Q: The target is an ABM domain-containing protein from the Terrabacteria group: MPFMIRFDQGTVTVEQYHAINQGLEDAGQGNPVGREYHVGYIEDDGRLSVVDIWDSMENFETFGETLLPVLEAVGADAGEPRILPVDNIILGQ

The starting binder is a nanobody, numbered sequentially along its chain: QVQLVESGGGVVQTGDSLMLSCTVSGHISEHAVLGWFRQTPRKQREFVAAIMRRIGWPIYGNSVKGRFTVSRDNAKNMVYLRMNSLKPEDTAVYFCAVKQEAVGTIVSSAEYYYWGQGTQVTVSS

Predicted starting complex, target first:
């Protein structure tokens, strides 16, 4: 069962988001195993929030081993994740 | 059968630091979340901090961000709360708790099954 993981409680800026993505790419985790979908979106106040779809908690947790040091290096606060089971995914064309 | 025992509470002065420990006995999932909550008389339990057991991802309540640090030692089955820059409003009974999986709401006390007895922290002005 896939999981939706939402990071919308942090204070990540757009600049930090791009630095985080670069740090993940540098660590070989720019396209991590098990992340089916990633959306970075901009809140009304300019903060960057993320919605991910992951195929399993194990794959997300493995990715987290890389993500946490990258967040620390950037000085970014991603906030608490909200982790929800996915009922359905409909792909676009 | 999971049992939790907190230790390290006490009376301290404003500005002091204190470290709480929680010993976890029994089986907990590698995907568990280990949480700290606090309660004053006549108030609901407030989320303080939590850590995802396997990867060590910390989560903090807004009132303690920057002052408290949560950590764990999986080999010893322990979770810790380092409390720096303590204020009188941090006075509370602090509880350790276990949520057996990360799905749901980590900051909600209603989602934690296992609880310790609590340890009193008192911060004098």
């Amino acid at each position: 069962m896939p999981f939706m993981i939402r990071f919308d409680q942090g204070t990540v800026t757009v600049e930090q988001y791009h630095a985080i993505n670069q740090g993940l790419e540098d660590a070989g985790q720019g396209n991590p195993v098990g992340r089916e979908y990633h959306v970075g979106y901009i809140e009304d106040d300019g903060r960057l929030s993320v919605v991910d779809i992951w195929d399993s908690m194990e794959n997300f947790e493995t990715f987290g081993e890389t993500l946490l040091p990258v967040l620390e290096a950037v000085g970014a606060d991603a906030g608490e994740p909200r982790i929800l089971p996915v009922d359905n995914i409909i792909l676009g064309q | 059968q999971v049992q939790l025992v907190e230790s390290g509470g006490g009376v301290v002065q404003t500005g002091d630091s204190l470290m709480l420990s929680c010993t976890v006995s029994g089986h907990i999932s590698e995907h568990a979340v280990l949480g700290w909550f606090r309660q004053t008389p006549r108030k609901q339990r407030e989320f303080v901090a939590a850590i995802m057991r396997r990867i060590g991802w910390p989560i903090y309540g807004n009132s303690v961000k920057g002052r408290f640090t949560v950590s764990r030692d999986n080999a010893k089955n322990m979770v810790y709360l380092r409390m720096n820059s303590l204020k009188p409003e941090d006075t509370a009974v602090y509880f350790c708790a276990v949520k057996q999986e990360a799905v749901g709401t980590i900051v909600s006390s209603a989602e934690y099954y296992y609880w310790g007895q609590g340890t009193q922290v008192t911060v004098s002005s």

A: All structures and binding outcomes here are computed predictions, not measurements.

Q: Is binding gained or reduced with the binder mutations R54Y+P58A?

A: Reduced, in the prediction. In CDR2, Arg54 forms salt bridges with target Glu61 and Glu65 and hydrogen bonds to Thr62 and the Glu58 backbone, while binder Pro58 has no steady contact. The mutant cannot be placed reliably. Losing a positive charge beside an acidic helix may hurt, but neither mutation is isolated.

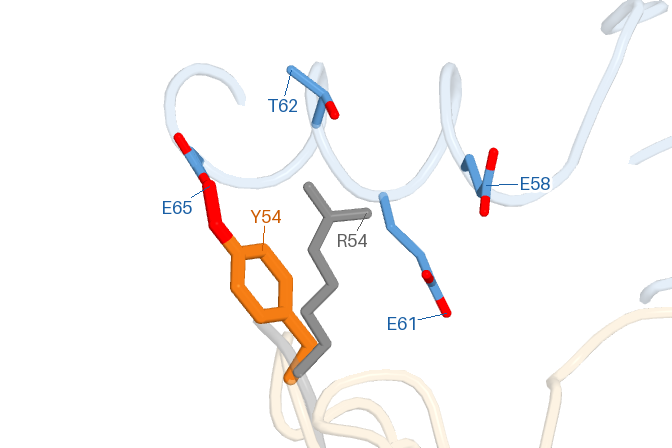
R54Y is shown with the old side chain gray, the new one orange, and target Glu58, Glu61, Thr62 and Glu65 blue. The close-ups each come from a single predicted structure, whose polar contacts are dashed; the text goes by what most predictions agree on, which may be fewer bonds.

Q: Could V103T cost the binder some of its grip?

A: No, the predicted grip stays about as before, and the start remains the running best. Val103 in CDR3 rests against target Phe3 and Pro85. Threonine, similarly branched, keeps both and adds Ile83, while binder Arg54 loses its hydrogen bond to target Glu58.

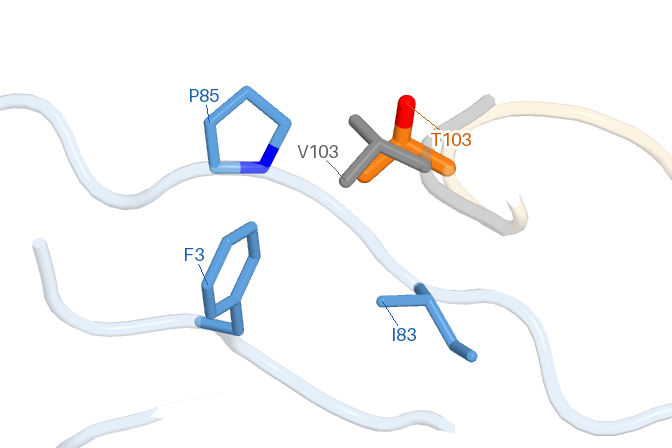
V103T is shown with target Phe3, Ile83 and Pro85.

Q: Is binding enhanced by W57F?

A: No, predicted binding is diminished. Trp57 in CDR2 lies against a hydrophobic patch of target Phe7, Leu67, Leu68 and Leu71. The mutant's pose is uncertain, but the smaller ring probably covers that patch less fully.

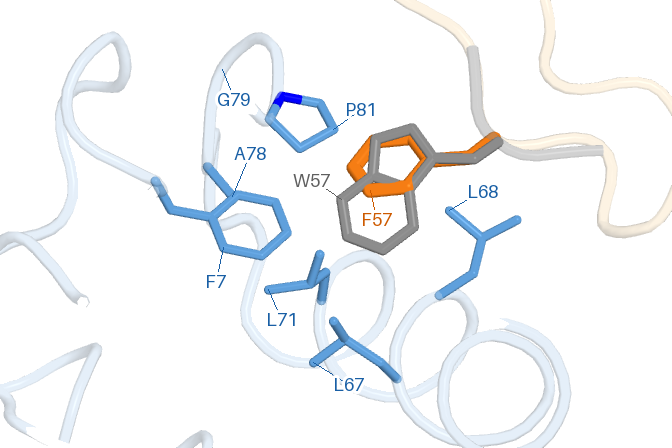
W57F is shown with target Phe7, Leu67, Leu68 and Leu71.

Q: Would P58Y+I106L hurt the binder's grip?

A: Yes, it is expected to weaken binding. Pro58 has no lasting target contact, and Ile106 in CDR3 only grazes target Pro81. With no dependable pose for the mutant, these sparse contacts leave the loss unexplained.

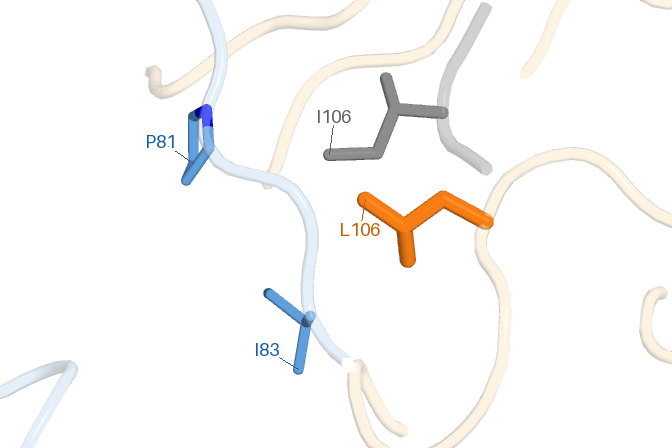
I106L is shown with target Pro81 and Ile83.

Q: Is binding gained or reduced with W57V+G104E?

A: Greatly reduced, by prediction, with no clear binding pose. Valine removes the large ring from the hydrophobic patch. Glutamate adds a charge where Gly104 makes a backbone-to-backbone hydrogen bond with target Ile83. Either could contribute.

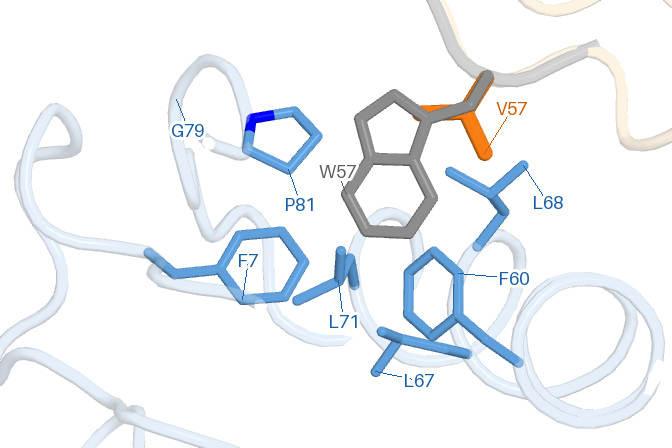
W57V, laid onto the earlier design's pose, is shown with target Phe7, Leu67, Leu68 and Leu71.

Q: Could V107L loosen the binder's hold?

A: No, the modelled hold is much the same. Val107 brushes target Glu80, whereas leucine finds no steady partner, suggesting a peripheral position. Binder Arg54 trades its hydrogen bond to target Glu58 for a salt bridge.

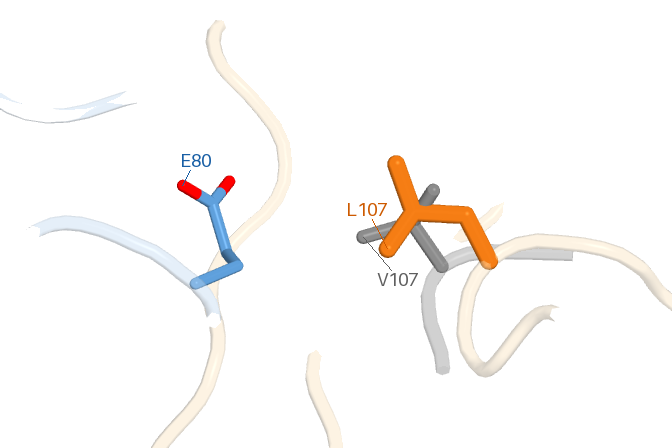
V107L is shown with target Glu80.

Q: Is binding enhanced by I55F+V103S?

A: No, it is predicted to fall sharply. Ile55 in CDR2 leans on target Glu61, and binder Val103 on target Phe3 and Pro85. Phenylalanine may crowd the helix, or serine may offer too little surface, but the mutant's placement is too uncertain to tell.

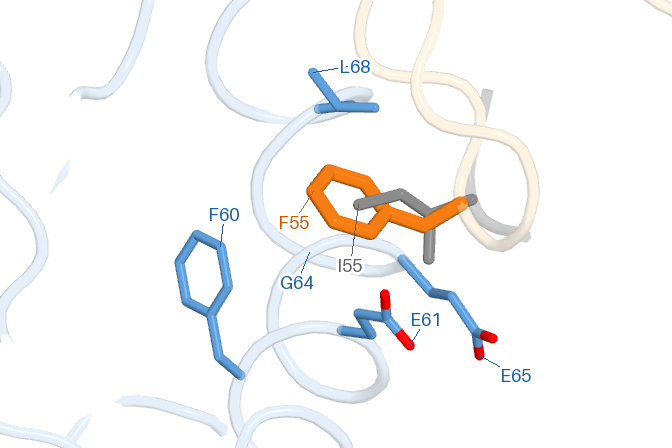
I55F is shown with target Phe60, Glu61, Gly64, Glu65 and Leu68.

Q: Would K99A hurt the grip?

A: No, predicted binding holds steady. Neither lysine nor alanine at this CDR3 position keeps contact with the target, which may be why. The start is still the running best.

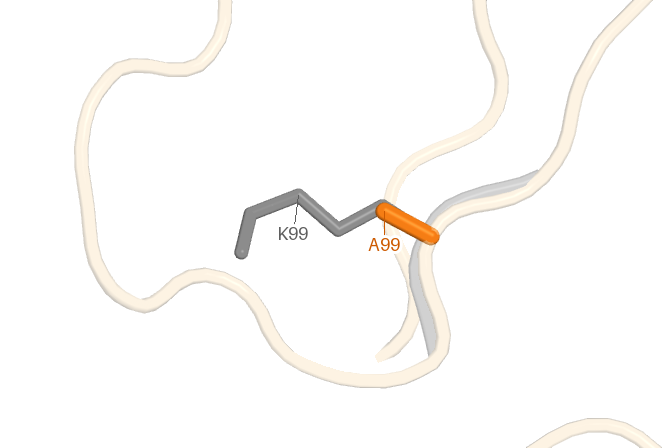
K99A is shown with no target residue near enough to draw.

Q: Is binding gained or reduced with I106W?

A: Gained, by a large predicted margin, making this the running best. Where isoleucine only skims target Pro81, tryptophan packs against Glu80 and Pro81, and its backbone hydrogen-bonds to Glu80. The broad ring plausibly suits this loop because proline offers it a nonpolar face.

Elsewhere, binder Met52 now meets target Glu61, and binder Ile55 meets target Gly64 and Glu65. Binder His31 stops packing against target Glu61, and binder Arg54 loses its hydrogen bonds to target Glu58 and Thr62.

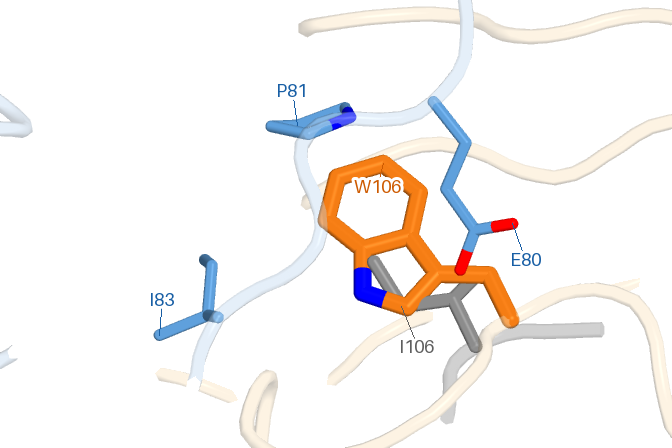
I106W is shown with target Glu80, Pro81 and Ile83.

Q: Could adding A102P cost some grip?

A: No, the computed grip is about level, and the mutation is not kept. Proline in CDR3 settles against target Met57 and Ile83, which alanine hardly reaches, but the added contact brings no evident benefit.

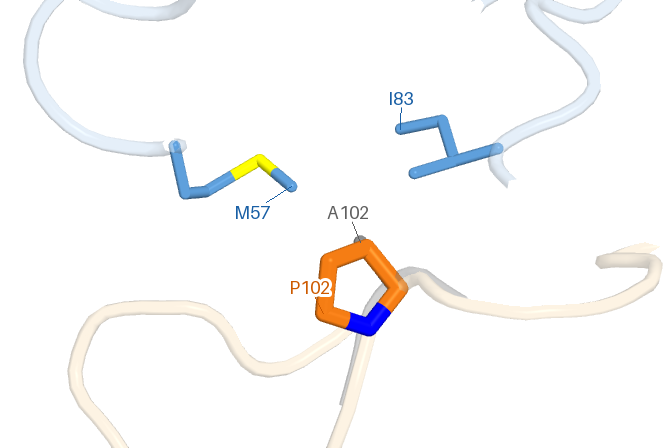
A102P is shown with target Met57 and Ile83.

Q: Is binding enhanced by W57V as a single mutation?

A: No, predicted binding is greatly diminished, and no reliable pose emerges. In the running best, Trp57 spans target Phe7, Leu67, Leu68, Leu71 and Pro81. Valine is hydrophobic too, so, as with phenylalanine, the likely shortfall is size and shape.

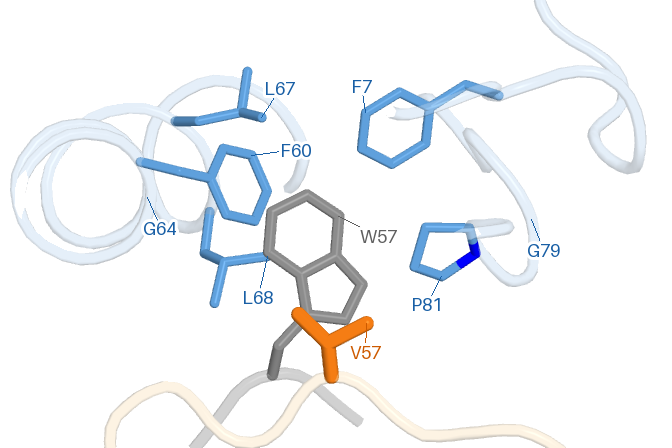
W57V is shown with target Phe7, Leu67, Leu68 and Pro81.

Q: Would G104Y+T105S hurt the binder's grip?

A: No, it is predicted to improve it, and both mutations join the running best. Tyr104 keeps glycine's backbone hydrogen bond with target Ile83 and adds packing against Leu84 and Pro85. Binder Thr105 hydrogen-bonds to target Glu80, which serine merely brushes. Tyrosine covering the strand seems the likelier source of the gain, though the pair is not separated.

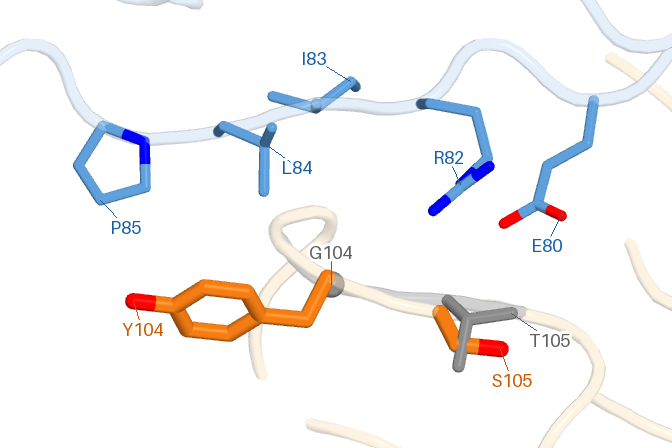
G104Y+T105S is shown with target Glu80, Ile83, Leu84 and Pro85.

Q: Is binding gained or reduced with E30K?

A: Neither; the prediction is essentially unchanged, so Glu30 stays. Lysine in CDR1 replaces a like-charge encounter with target Glu58 by a salt bridge. That looks favorable, but water may screen both interactions.

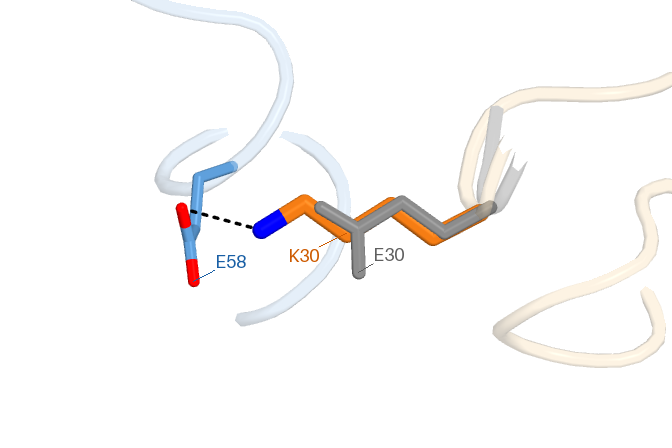
E30K is shown with target Glu58.

Q: Could M52F+W106I cost the binder some of its grip?

A: Yes, the modelled grip loosens greatly. Binder residue 52 shifts from target Glu61 to Ile83, while binder Ile106 retains target Pro81 but loses the packing and hydrogen bond with Glu80. Among other shifts, binder Trp57 leaves target Leu71 and picks up Phe60 and Gly64. Undoing I106W probably matters, given its earlier effect, but the share due to M52F is unknown.

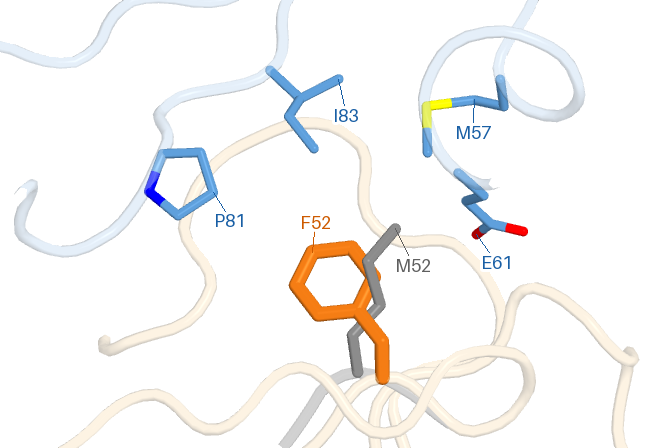
M52F is shown with target Met57, Glu61, Pro81 and Ile83.

Q: Is binding enhanced by P58K+V103T?

A: Yes, predicted binding is enhanced, and both mutations are carried forward. Pro58 just reaches target Leu68, while lysine has no stable contact. Threonine keeps valine's contacts with target Phe3, Ile83 and Pro85. The new contacts belong to binder Trp57, which gains target Ala78 and a hydrogen bond to the Gly79 backbone. Replacing the neighboring proline might let the ring settle differently, but V103T appears alone only in the starting background, so credit stays with the pair.

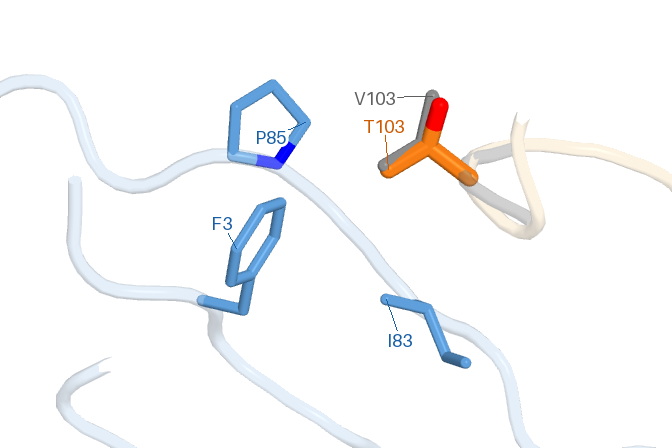
V103T is shown with target Phe3, Ile83 and Pro85.

Q: Would I55L+W57G hurt the grip?

A: Yes, it is expected to weaken binding severely, leaving the pose unresolved. Glycine strips away the ring that supplies Trp57's packing and hydrogen bond, which fits the other losses there. Leucine may also disturb Ile55's fit against target Glu61, Gly64 and Leu68.

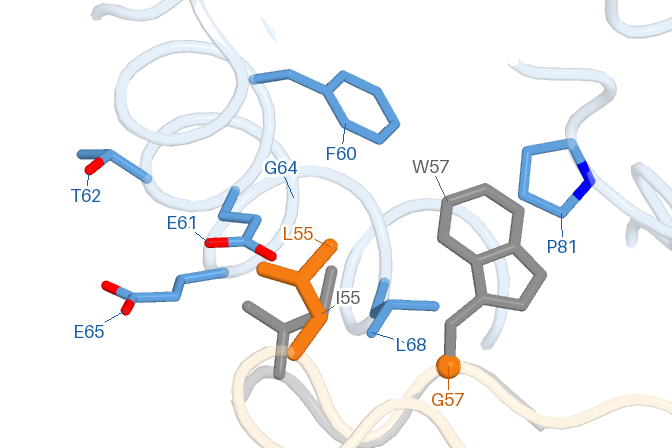
I55L+W57G, laid onto the earlier design's pose, is shown with target Glu61, Gly64, Leu68 and Pro81.

Q: Which design comes out best overall?

A: The one carrying P58K+V103T+G104Y+T105S+I106W, with a confidently modelled interface and far better predicted binding than the start: QVQLVESGGGVVQTGDSLMLSCTVSGHISEHAVLGWFRQTPRKQREFVAAIMRRIGWKIYGNSVKGRFTVSRDNAKNMVYLRMNSLKPEDTAVYFCAVKQEATYSWVSSAEYYYWGQGTQVTVSS

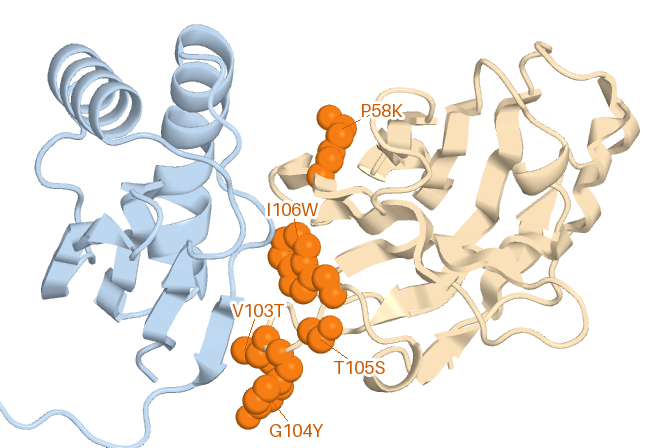
The final complex is shown with the target pale blue, the binder pale orange, and side chains that differ from the start as orange spheres.

Q: What does this target want from a binder?

A: The predictions favor large aromatic side chains: Trp57 on the hydrophobic patch around target Phe7 and Leu68, Trp106 against target Glu80 and Pro81, and probably Tyr104, accompanied by Ser105, with its backbone bonded to target Ile83. At binder position 103, a small branched valine or threonine suits target Phe3 and Pro85, and binder Lys58 with Thr103 is favored as a pair. Binder His31, Met52, Arg54 and Ile55 gather around target Glu61, supplying a hydrogen bond, packing and a positive charge.

Above all, the predictions argue against shrinking either tryptophan. Replacing Arg54 or Ile55 also looks risky, though that evidence comes only from paired mutations. An extra contact or salt bridge, as at binder positions 102 and 30, does not by itself ensure better predicted binding.